Reading side-chain replacements in a minibinder for an archaeal nucleoside 2-deoxyribosyltransferase

The target, nucleoside 2-deoxyribosyltransferase: MADMGCRHKIYLSGPLFSAGEIAWGRELSSFLRERLANAGVQVIWPYELSINQLEPEEIFGENLRALDRCDLMVAILDGPLVDDGTAWEIGRFFLQGKKVLGIRTDIRKAGESERSRVNLMIEFSCLSISSNIDELYSELERQLD

The starting binder, 63 residues long: GNREFIQRLLRRADEDLEARAKQLEEDADDLGLTHDEIRAGVDPVFQAHVSEVEAIMRLARSS

This is the structural model for those sequences.
Amino acid sequence: MADMGCRHKIYLSGPLFSAGEIAWGRELSSFLRERLANAGVQVIWPYELSINQLEPEEIFGENLRALDRCDLMVAILDGPLVDDGTAWEIGRFFLQGKKVLGIRTDIRKAGESERSRVNLMIEFSCLSISSNIDELYSELERQLD
Amino acid sequence: GNREFIQRLLRRADEDLEARAKQLEEDADDLGLTHDEIRAGVDPVFQAHVSEVEAIMRLARSS
């Protein structure tokens, strides 16, 4: 059975409002799926779930069910501010005691911050925040063992 | 419910999270909070936010 071979389900969280955001999410999900094809890891990318939804509240419900079935999260933190929907999903995962691995490739910062523009809540909620795919994958491998 | 009203509620919830996060950051710096003390401040802020957004979305669904 697929469940007996599935060690982990990874929820790929991130904004999906622009062509660039969708392209980035697609690239990352494809990368993870390709690298983890024989590792018993499933990648759940909400874009593929919400394509068939017509109303925001229905999309929220479908994403929530998918989120709750996953045991790991990869969260895209790009943008001038972390996407509000992503922040909510991170918060829920954090409160469930589940691991969140962040990735922020966005080099923009406002003011004199020493960090990318994530607030303390998001930074504290993530086990790590990688700046590129290679760093993210290295951290993910450590967490998957 | 009124879609504009729902949007205002969601915006308020996100703004409240940001404000509380800034306050916790300031407190952490000012008081030299430990990891455990910061965690104690993070948990209730996230609990409130997660619950509030879920309630707002239930309201949106019921209208």
């Amino acid at each position: 059975m697929a469940d007996m071979g599935c060690r982990h389900k990874i929820y790929l969280s991130g904004p999906l409002f622009s062509a660039g955001e969708i392209a980035w999410g697609r690239e990352l999900s494809s990368f993870l799926r390709e690298r983890l094809a024989n590792a018993g890891v499933q990648v759940i990318w909400p874009y593929e779930l919400s394509i068939n939804q017509l109303e925001p509240e229905e999309i929220f419900g479908e994403n929530l069910r998918a989120l709750d079935r996953c045991d790991l999260m990869v969260a895209i933190l790009d943008g001038p501010l972390v996407d509000d929907g992503t922040a909510w999903e991170i918060g829920r995962f954090f409160l469930q005691g589940k691991k969140v691995l962040g990735i922020r490739t966005d080099i923009r910062k406002a003011g004199e911050s020493e960090r990318s523009r994530v607030n303390l809540m998001i930074e504290f909620s993530c086990l790590s925040i990688s700046s590129n795919i290679d760093e993210l994958y290295s951290e993910l491998e450590r967490q998957l063992d | 419910g009124n879609r504009e009203f729902i949007q205002r509620l969601l915006r308020r919830a996100d703004e409240d999270l940001e404000a509380r996060a800034k306050q916790l950051e300031e407190d952490a710096d000012d008081l030299g909070l430990t990891h455990d003390e910061i965690r104690a401040g993070v948990d209730p802020v996230f609990q409130a936010h997660v619950s509030e957004v879920e309630a707002i979305m239930r309201l949106a669904r019921s209208s």

The target site includes the helical residues Phe60, Asp84, Trp88, Phe94, Leu95, Leu120, Met121 and Phe124, along with a loop around Glu112. The binder faces it with two helices. All structures and outcomes here are computed, and none has been checked by experiment. Every replacement is in the binder, and each mutant is compared with the baseline, the best design so far.

1. Q: On helix 2, His35 touches target Phe124, while Asp43 only grazes target Phe94 and Leu95. What do His35→Lys and Asp43→Lys do together? A: Predicted affinity is much higher, and this mutant becomes the baseline. Lys35 keeps the Phe124 contact, and Lys43 settles against Phe94. Lysine's long hydrocarbon stem may suit these aromatic surfaces, though neither replacement can be credited alone.

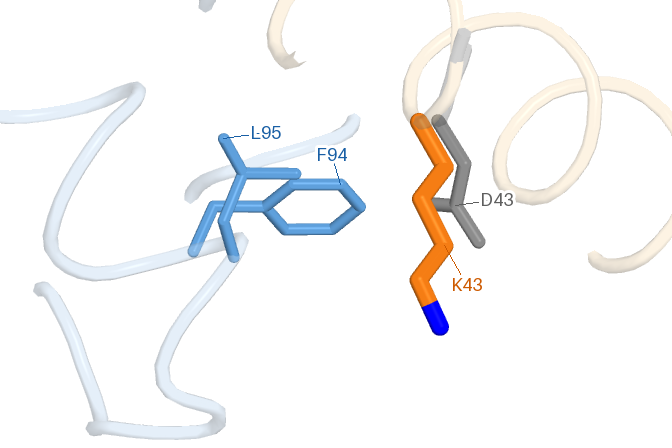
Asp43→Lys beside target Phe94 and Leu95, with the old side chain gray, the new one orange and target residues blue. Throughout, dashed lines are the polar contacts of just the one model drawn; the text follows the consensus of the predictions, so the two can differ.

2. Q: Leu24 on helix 1 rests against target Leu120, and Ala48 on helix 2 has no lasting target contact. How does Leu24→Phe with Ala48→Glu fare? A: It ranks far lower. Neither new side chain holds a target contact. The rigid ring may fit poorly where leucine sat, but the added charge could also contribute.

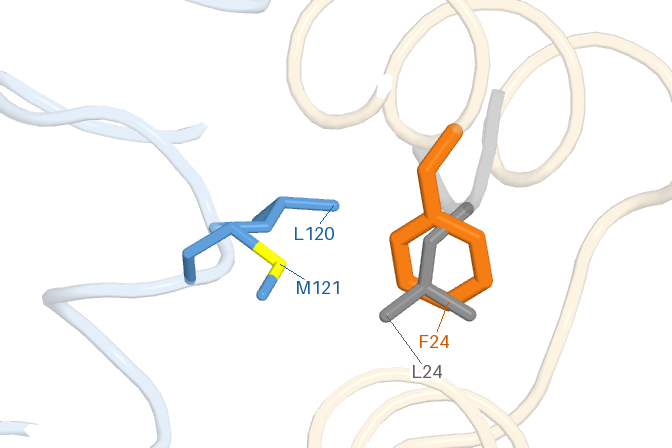
Leu24→Phe near target Leu120 and Met121.

3. Q: Asp14 on helix 1 lies against the similarly charged target Asp84, and Arg39 on helix 2 touches target Phe94. What follows from Asp14→His and Arg39→Ile? A: The pair is predicted to weaken binding greatly. His14 hydrogen-bonds to Asp84, and Ile39 touches target Phe124 instead of Phe94. These reasonable-looking contacts do not explain the drop.

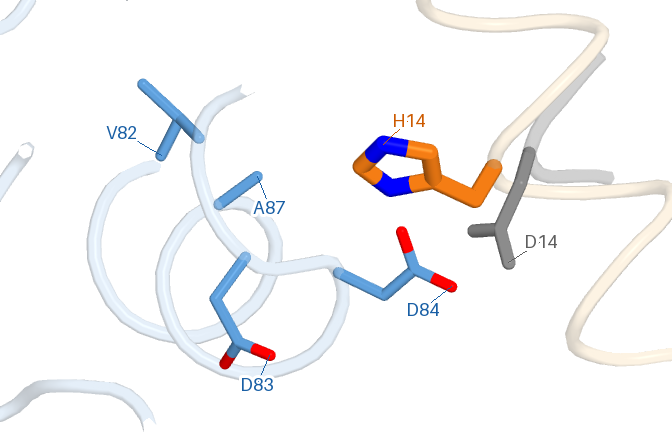
Asp14→His near target Asp83, Asp84 and Ala87.

4. Q: On helix 2, Val45 meets target Met121, and Met57 meets target Glu57 and Phe60. What happens with Val45→Lys and Met57→Val? A: Predicted affinity is much lower. Lys45 still reaches Met121, but Val57 loses its hold, and binder Arg3, Ile38 and Phe46 also lose contacts. A charge beside nonpolar methionine, a shorter reach at 57, or both may unsettle the interface.

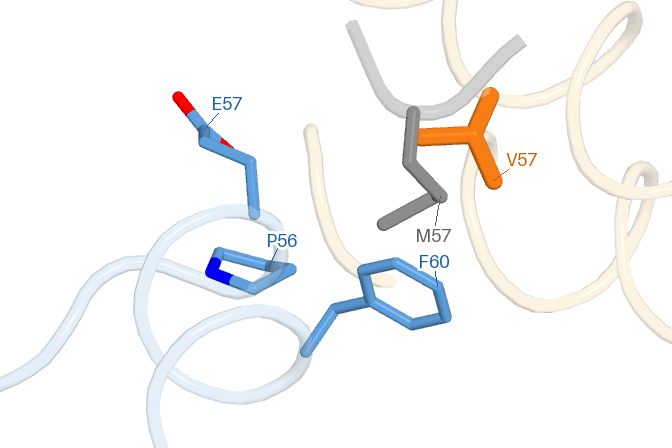
Met57→Val near target Glu57 and Phe60.

5. Q: Arg3 on helix 1 forms a salt bridge with target Glu55. Where does Arg3→Val rank? A: It ranks lower. Val3 makes no stable target contact, and binder Val53 parts from target Phe60. Losing the charge pair is the likely cost, since a short, neutral side chain cannot replace it.

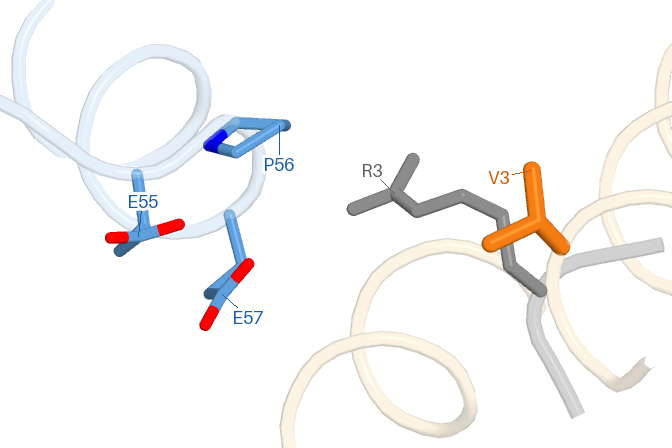
Arg3→Val near target Glu55, Pro56 and Glu57.

6. Q: Binder Leu24 touches target Leu120, and binder Met57 touches target Glu57 and Phe60. What is the effect of Leu24→Asp with Met57→Arg? A: The pair is expected to reduce affinity sharply. The mutant cannot be placed reliably on the target, so its contacts are unknown. Both replacements bring charge toward nonpolar groups, which may make shedding water costly.

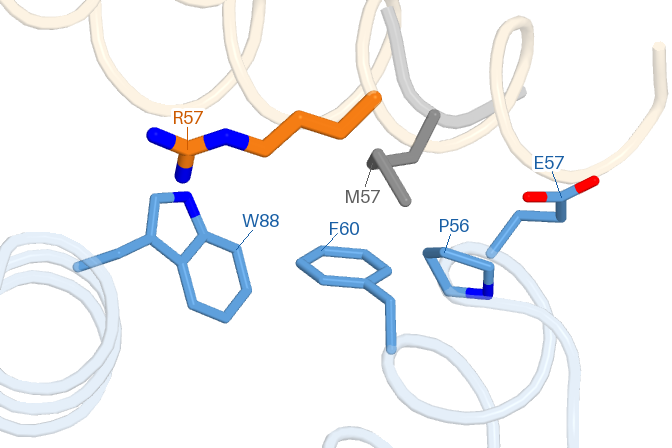
Met57→Arg laid onto the earlier design's pose, near target Glu57, Phe60 and Trp88.

7. Q: Asp29 on helix 1 makes a salt bridge with target Arg115. What does the charge reversal Asp29→Arg do? A: Predicted affinity is about the same, and the baseline keeps Asp29. Arg29 has no regular target partner, and binder Phe46 loses touch with target Ser125. The bridge seems to add little, as is common for charge pairs exposed to water.

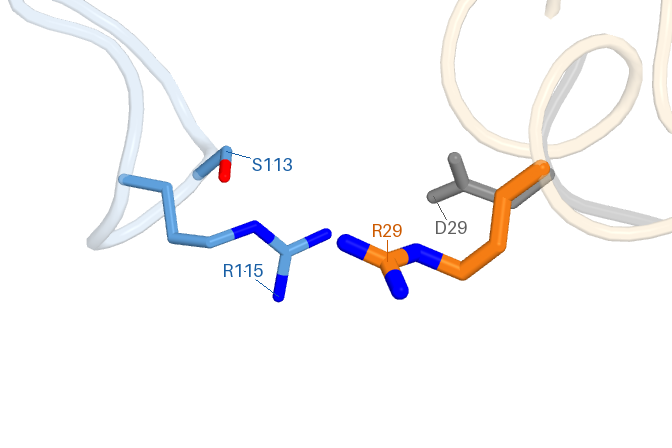
Asp29→Arg near target Ser113 and Arg115.

8. Q: Val53 on helix 2 sits against target Phe60 and Trp88. How does Val53→Ile, one carbon larger, compare? A: It is predicted to weaken binding. Ile53 touches the same rings, so the contacts offer no explanation. One possibility is that valine already fills the available space.

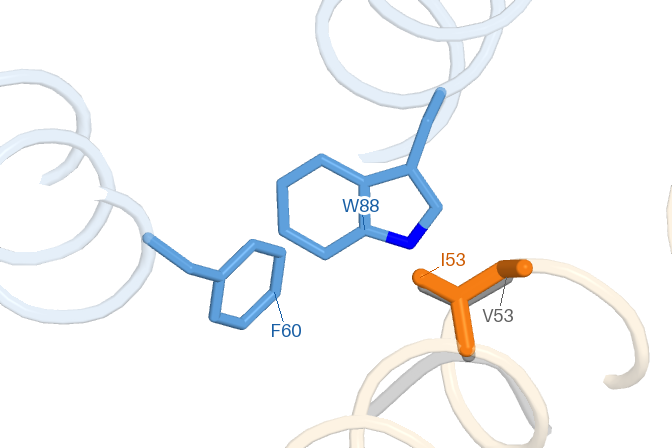
Val53→Ile beside target Phe60 and Trp88.

9. Q: Binder Asp14 lies against target Asp84, negative beside negative. What comes of Asp14→Lys? A: Predicted affinity is far lower, and no dependable bound arrangement emerges. Simple charge pairing would suggest the opposite. Aspartate's small size or its role within the binder may matter more, which would also fit the histidine in mutant 3.

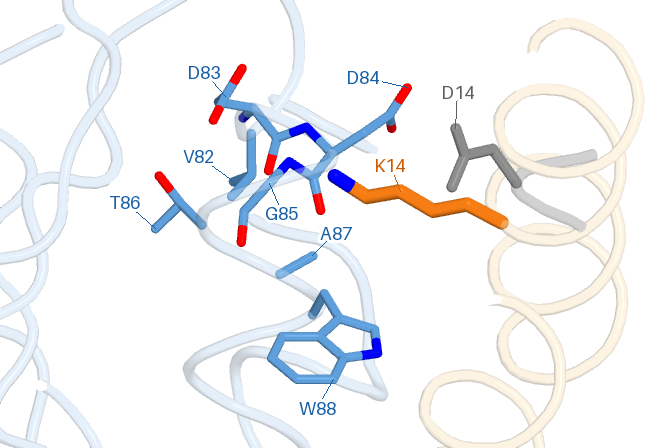
Asp14→Lys laid onto the earlier design's pose, near target Asp83, Asp84 and Trp88.

10. Q: Binder Lys35 leans on target Phe124. How does Lys35→Trp fare? A: It ranks far lower. Trp35 still touches Phe124, while binder Asp29 loses its bridge to target Arg115, a loss that mutant 7 tolerates. The contacts thus leave the drop unexplained, though a flexible chain may fit here more easily than a bulky ring.

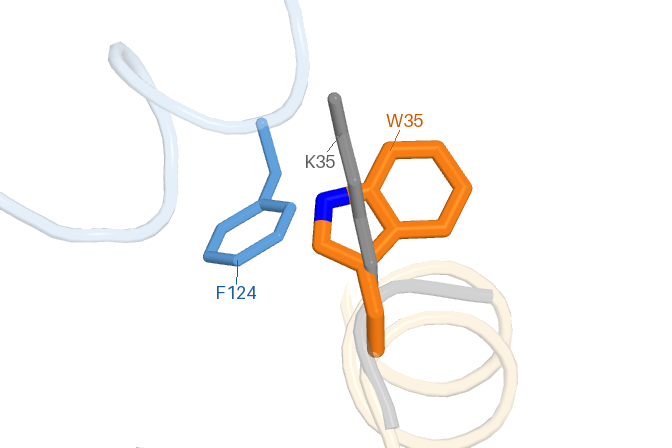
Lys35→Trp beside target Phe124.

11. Q: Leu17 on helix 1 touches target Met121, and binder Met57 touches target Glu57 and Phe60. What do Leu17→Phe and Met57→His bring? A: They are expected to enhance affinity, and both enter the baseline. Phe17 stays on Met121, His57 keeps only Phe60, and binder Phe46 gains target Phe94. Rings often pair well with methionine and with other rings, so either replacement could be responsible.

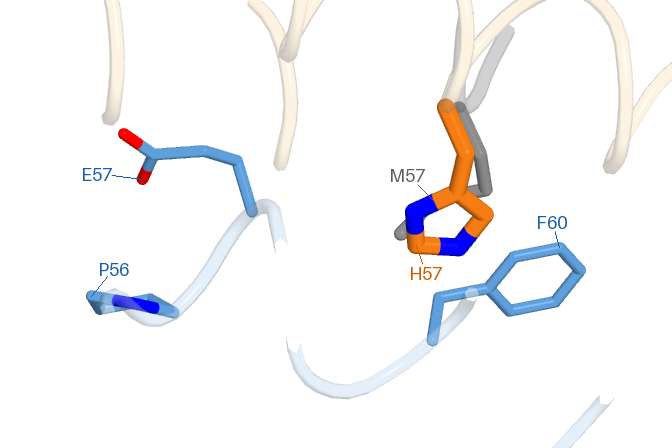
Met57→His near target Glu57 and Phe60.

12. Q: His49 on helix 2 rests on target Trp88. What does His49→Tyr change? A: It is predicted to strengthen binding and is carried forward. Tyr49 still rests on Trp88, adds a backbone hydrogen bond with it, and hydrogen-bonds to the backbone of target Asp84. Binder Phe17 and Glu18 now reach target Ala87 and Asp84, respectively. Tyrosine's longer, hydroxyl-tipped side chain probably spans a gap that histidine cannot.

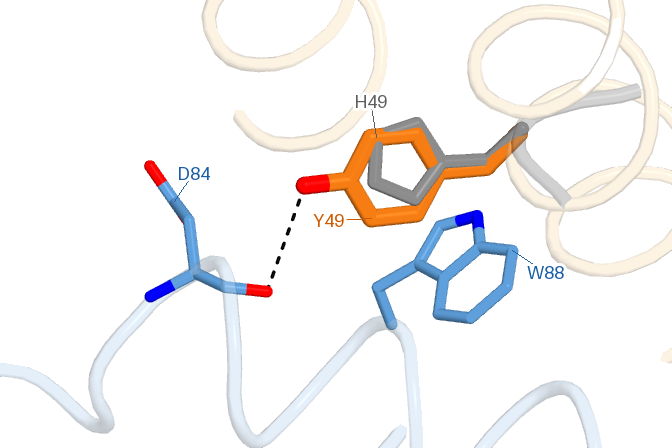
His49→Tyr beside target Asp84 and Trp88.

13. Q: Ile38 on helix 2 nestles against target Leu120 and Phe124. What is the result of Ile38→Trp? A: Predicted affinity is much lower. The modelled complex is too uncertain to show new contacts. Tryptophan is plausibly too large for the space that isoleucine occupies.

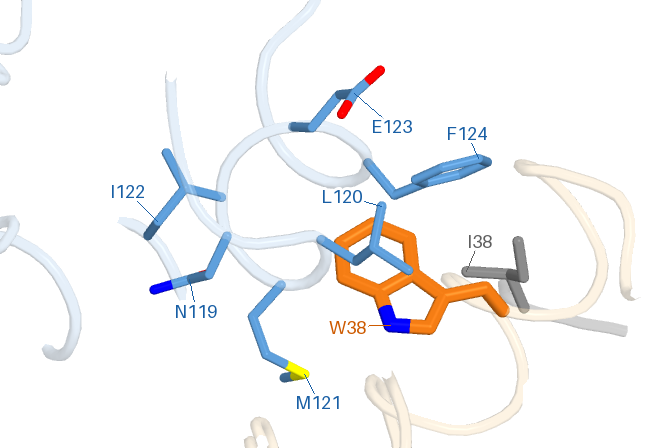
Ile38→Trp laid onto the earlier design's pose, near target Leu120, Met121 and Phe124.

14. Q: Binder Ile38 meets target Leu120 and Phe124, and Val42, one turn along, meets target Phe94 and Met121. How do Ile38→Leu and Val42→Phe perform? A: The mutant ranks far lower and finds no convincing position on the target. Crowding by the ring at 42 is a reasonable guess, but altered branching at 38 may also matter.

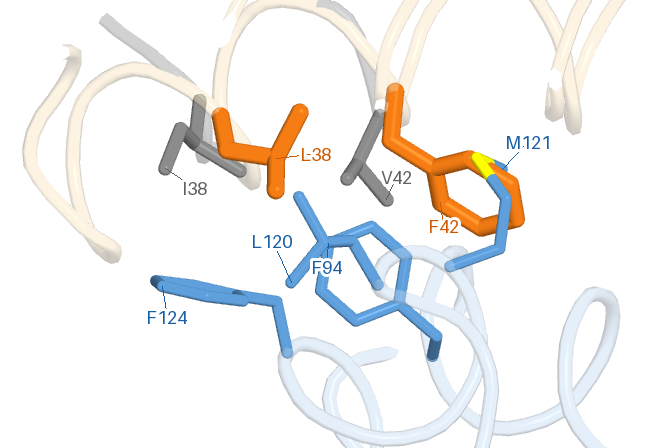
Ile38→Leu and Val42→Phe laid onto the earlier design's pose, near target Phe94, Leu120, Met121 and Phe124.

15. Q: Phe46 on helix 2 contacts target Gly91, Phe94, Leu95, Met121 and Ser125, while binder Val53 contacts target Phe60 and Trp88. What about Phe46→Tyr with Val53→Phe? A: Together they are predicted to weaken binding greatly, leaving the binder's placement uncertain. A hydroxyl may be unwelcome in the largely nonpolar surroundings of 46, and crowding at 53 would agree with mutant 8.

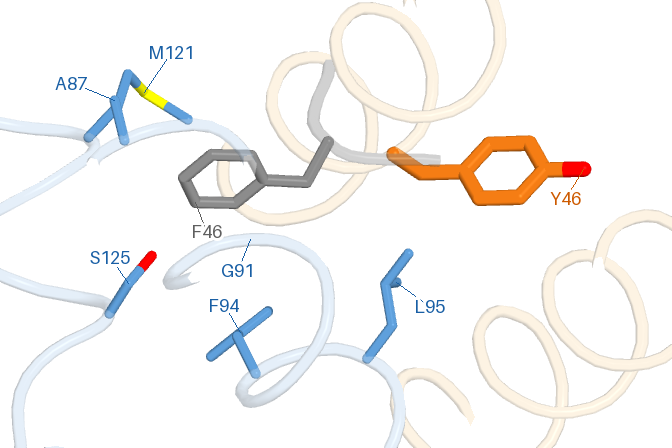
Phe46→Tyr among target Gly91, Phe94, Leu95, Met121 and Ser125.

16. Q: Binder Asp14 adjoins target Asp84, and binder His57 touches target Phe60. Where do Asp14→Leu and His57→Met leave the design? A: It ranks lower. Leu14 touches Asp84 without the like charge, and Met57 regains target Glu57. Along helix 1, Phe17 loses target Ala87 and Glu18 leaves Asp84, while Ala21 and Leu24 gain target Met121 and Leu120, respectively. The helix may sit less favorably, though the two replacements' effects cannot be separated.

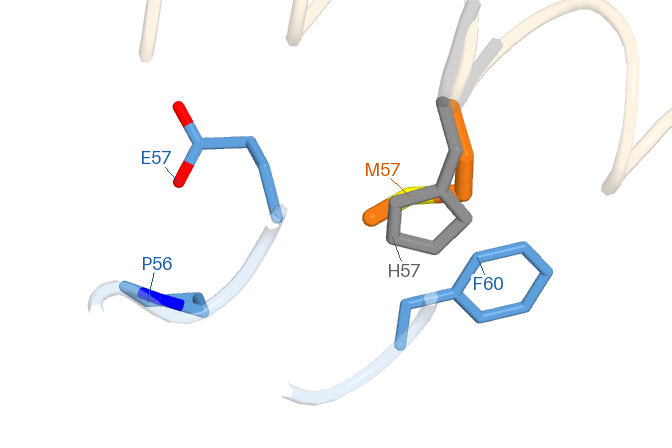
His57→Met near target Glu57 and Phe60.

17. Q: On helix 1, Phe17 touches target Ala87 and Met121, and Lys22 touches target Glu112. What do Phe17→Ala and Lys22→Thr produce? A: They are expected to reduce affinity substantially. Ala17 holds no target contact, and Thr22 merely brushes target Arg115. Binder Ala21 and Leu24 again gain contacts, but Glu18 no longer rests on target Asp84, and Tyr49 loses its backbone hydrogen bond with target Trp88. The shorter side chains probably leave gaps, and either could contribute.

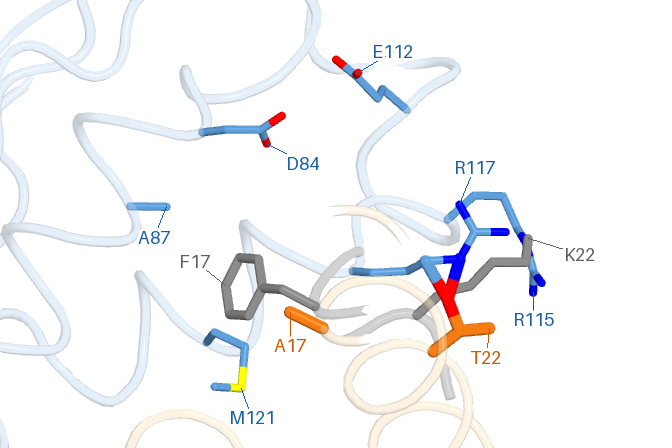
Phe17→Ala and Lys22→Thr near target Ala87, Glu112, Arg115 and Met121.

The best design overall is mutant 12, which ranks far higher than the start and carries Leu17→Phe, His35→Lys, Asp43→Lys, His49→Tyr and Met57→His. Its interface is predicted with confidence.

Its sequence: GNREFIQRLLRRADEDFEARAKQLEEDADDLGLTKDEIRAGVKPVFQAYVSEVEAIHRLARSS

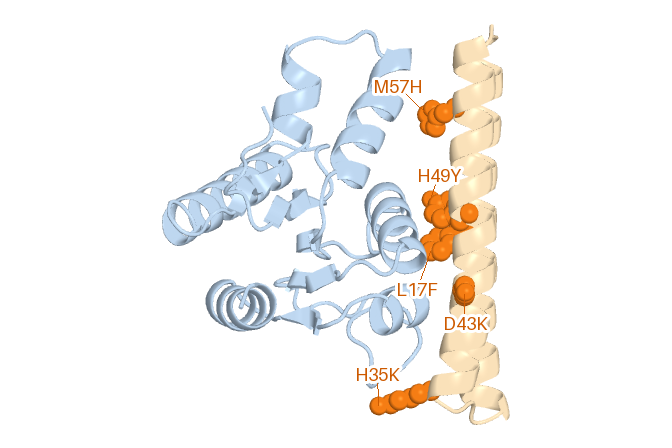
The whole final complex, with the target pale blue, the binder pale orange and the side chains that differ from the start as orange spheres.

For this target, the predictions favor a closely fitted, mostly nonpolar face on binder helix 2. Ile38, Val42 and Val45 cover the target patch of Phe94, Leu120, Met121 and Phe124. Binder Phe46 and Val50 lie over target Gly91 and Leu95, and binder Val53 meets target Phe60 and Trp88. The clearest single gain is tyrosine at binder position 49, which combines a ring against Trp88 with hydrogen bonding. Lysines at binder positions 35 and 43 are favored as a pair, as are Phe17 and His57.

Polar contacts surround this core: binder Glu25 hydrogen-bonds to the target backbone at Glu112 and Leu120, and binder Glu54 forms a salt bridge with target Arg92, although neither is tested by replacement. The predictions also favor keeping binder Arg3 and Asp14, the latter despite its acidic neighbor on the target.

They disfavor extra bulk at binder positions 35, 38 and 53, and lysine at 14. On the weaker evidence of paired replacements, they also disfavor a ring at 42, a hydroxyl at 46, charged side chains at 24, 45 or 57, and small ones at 17 or 57.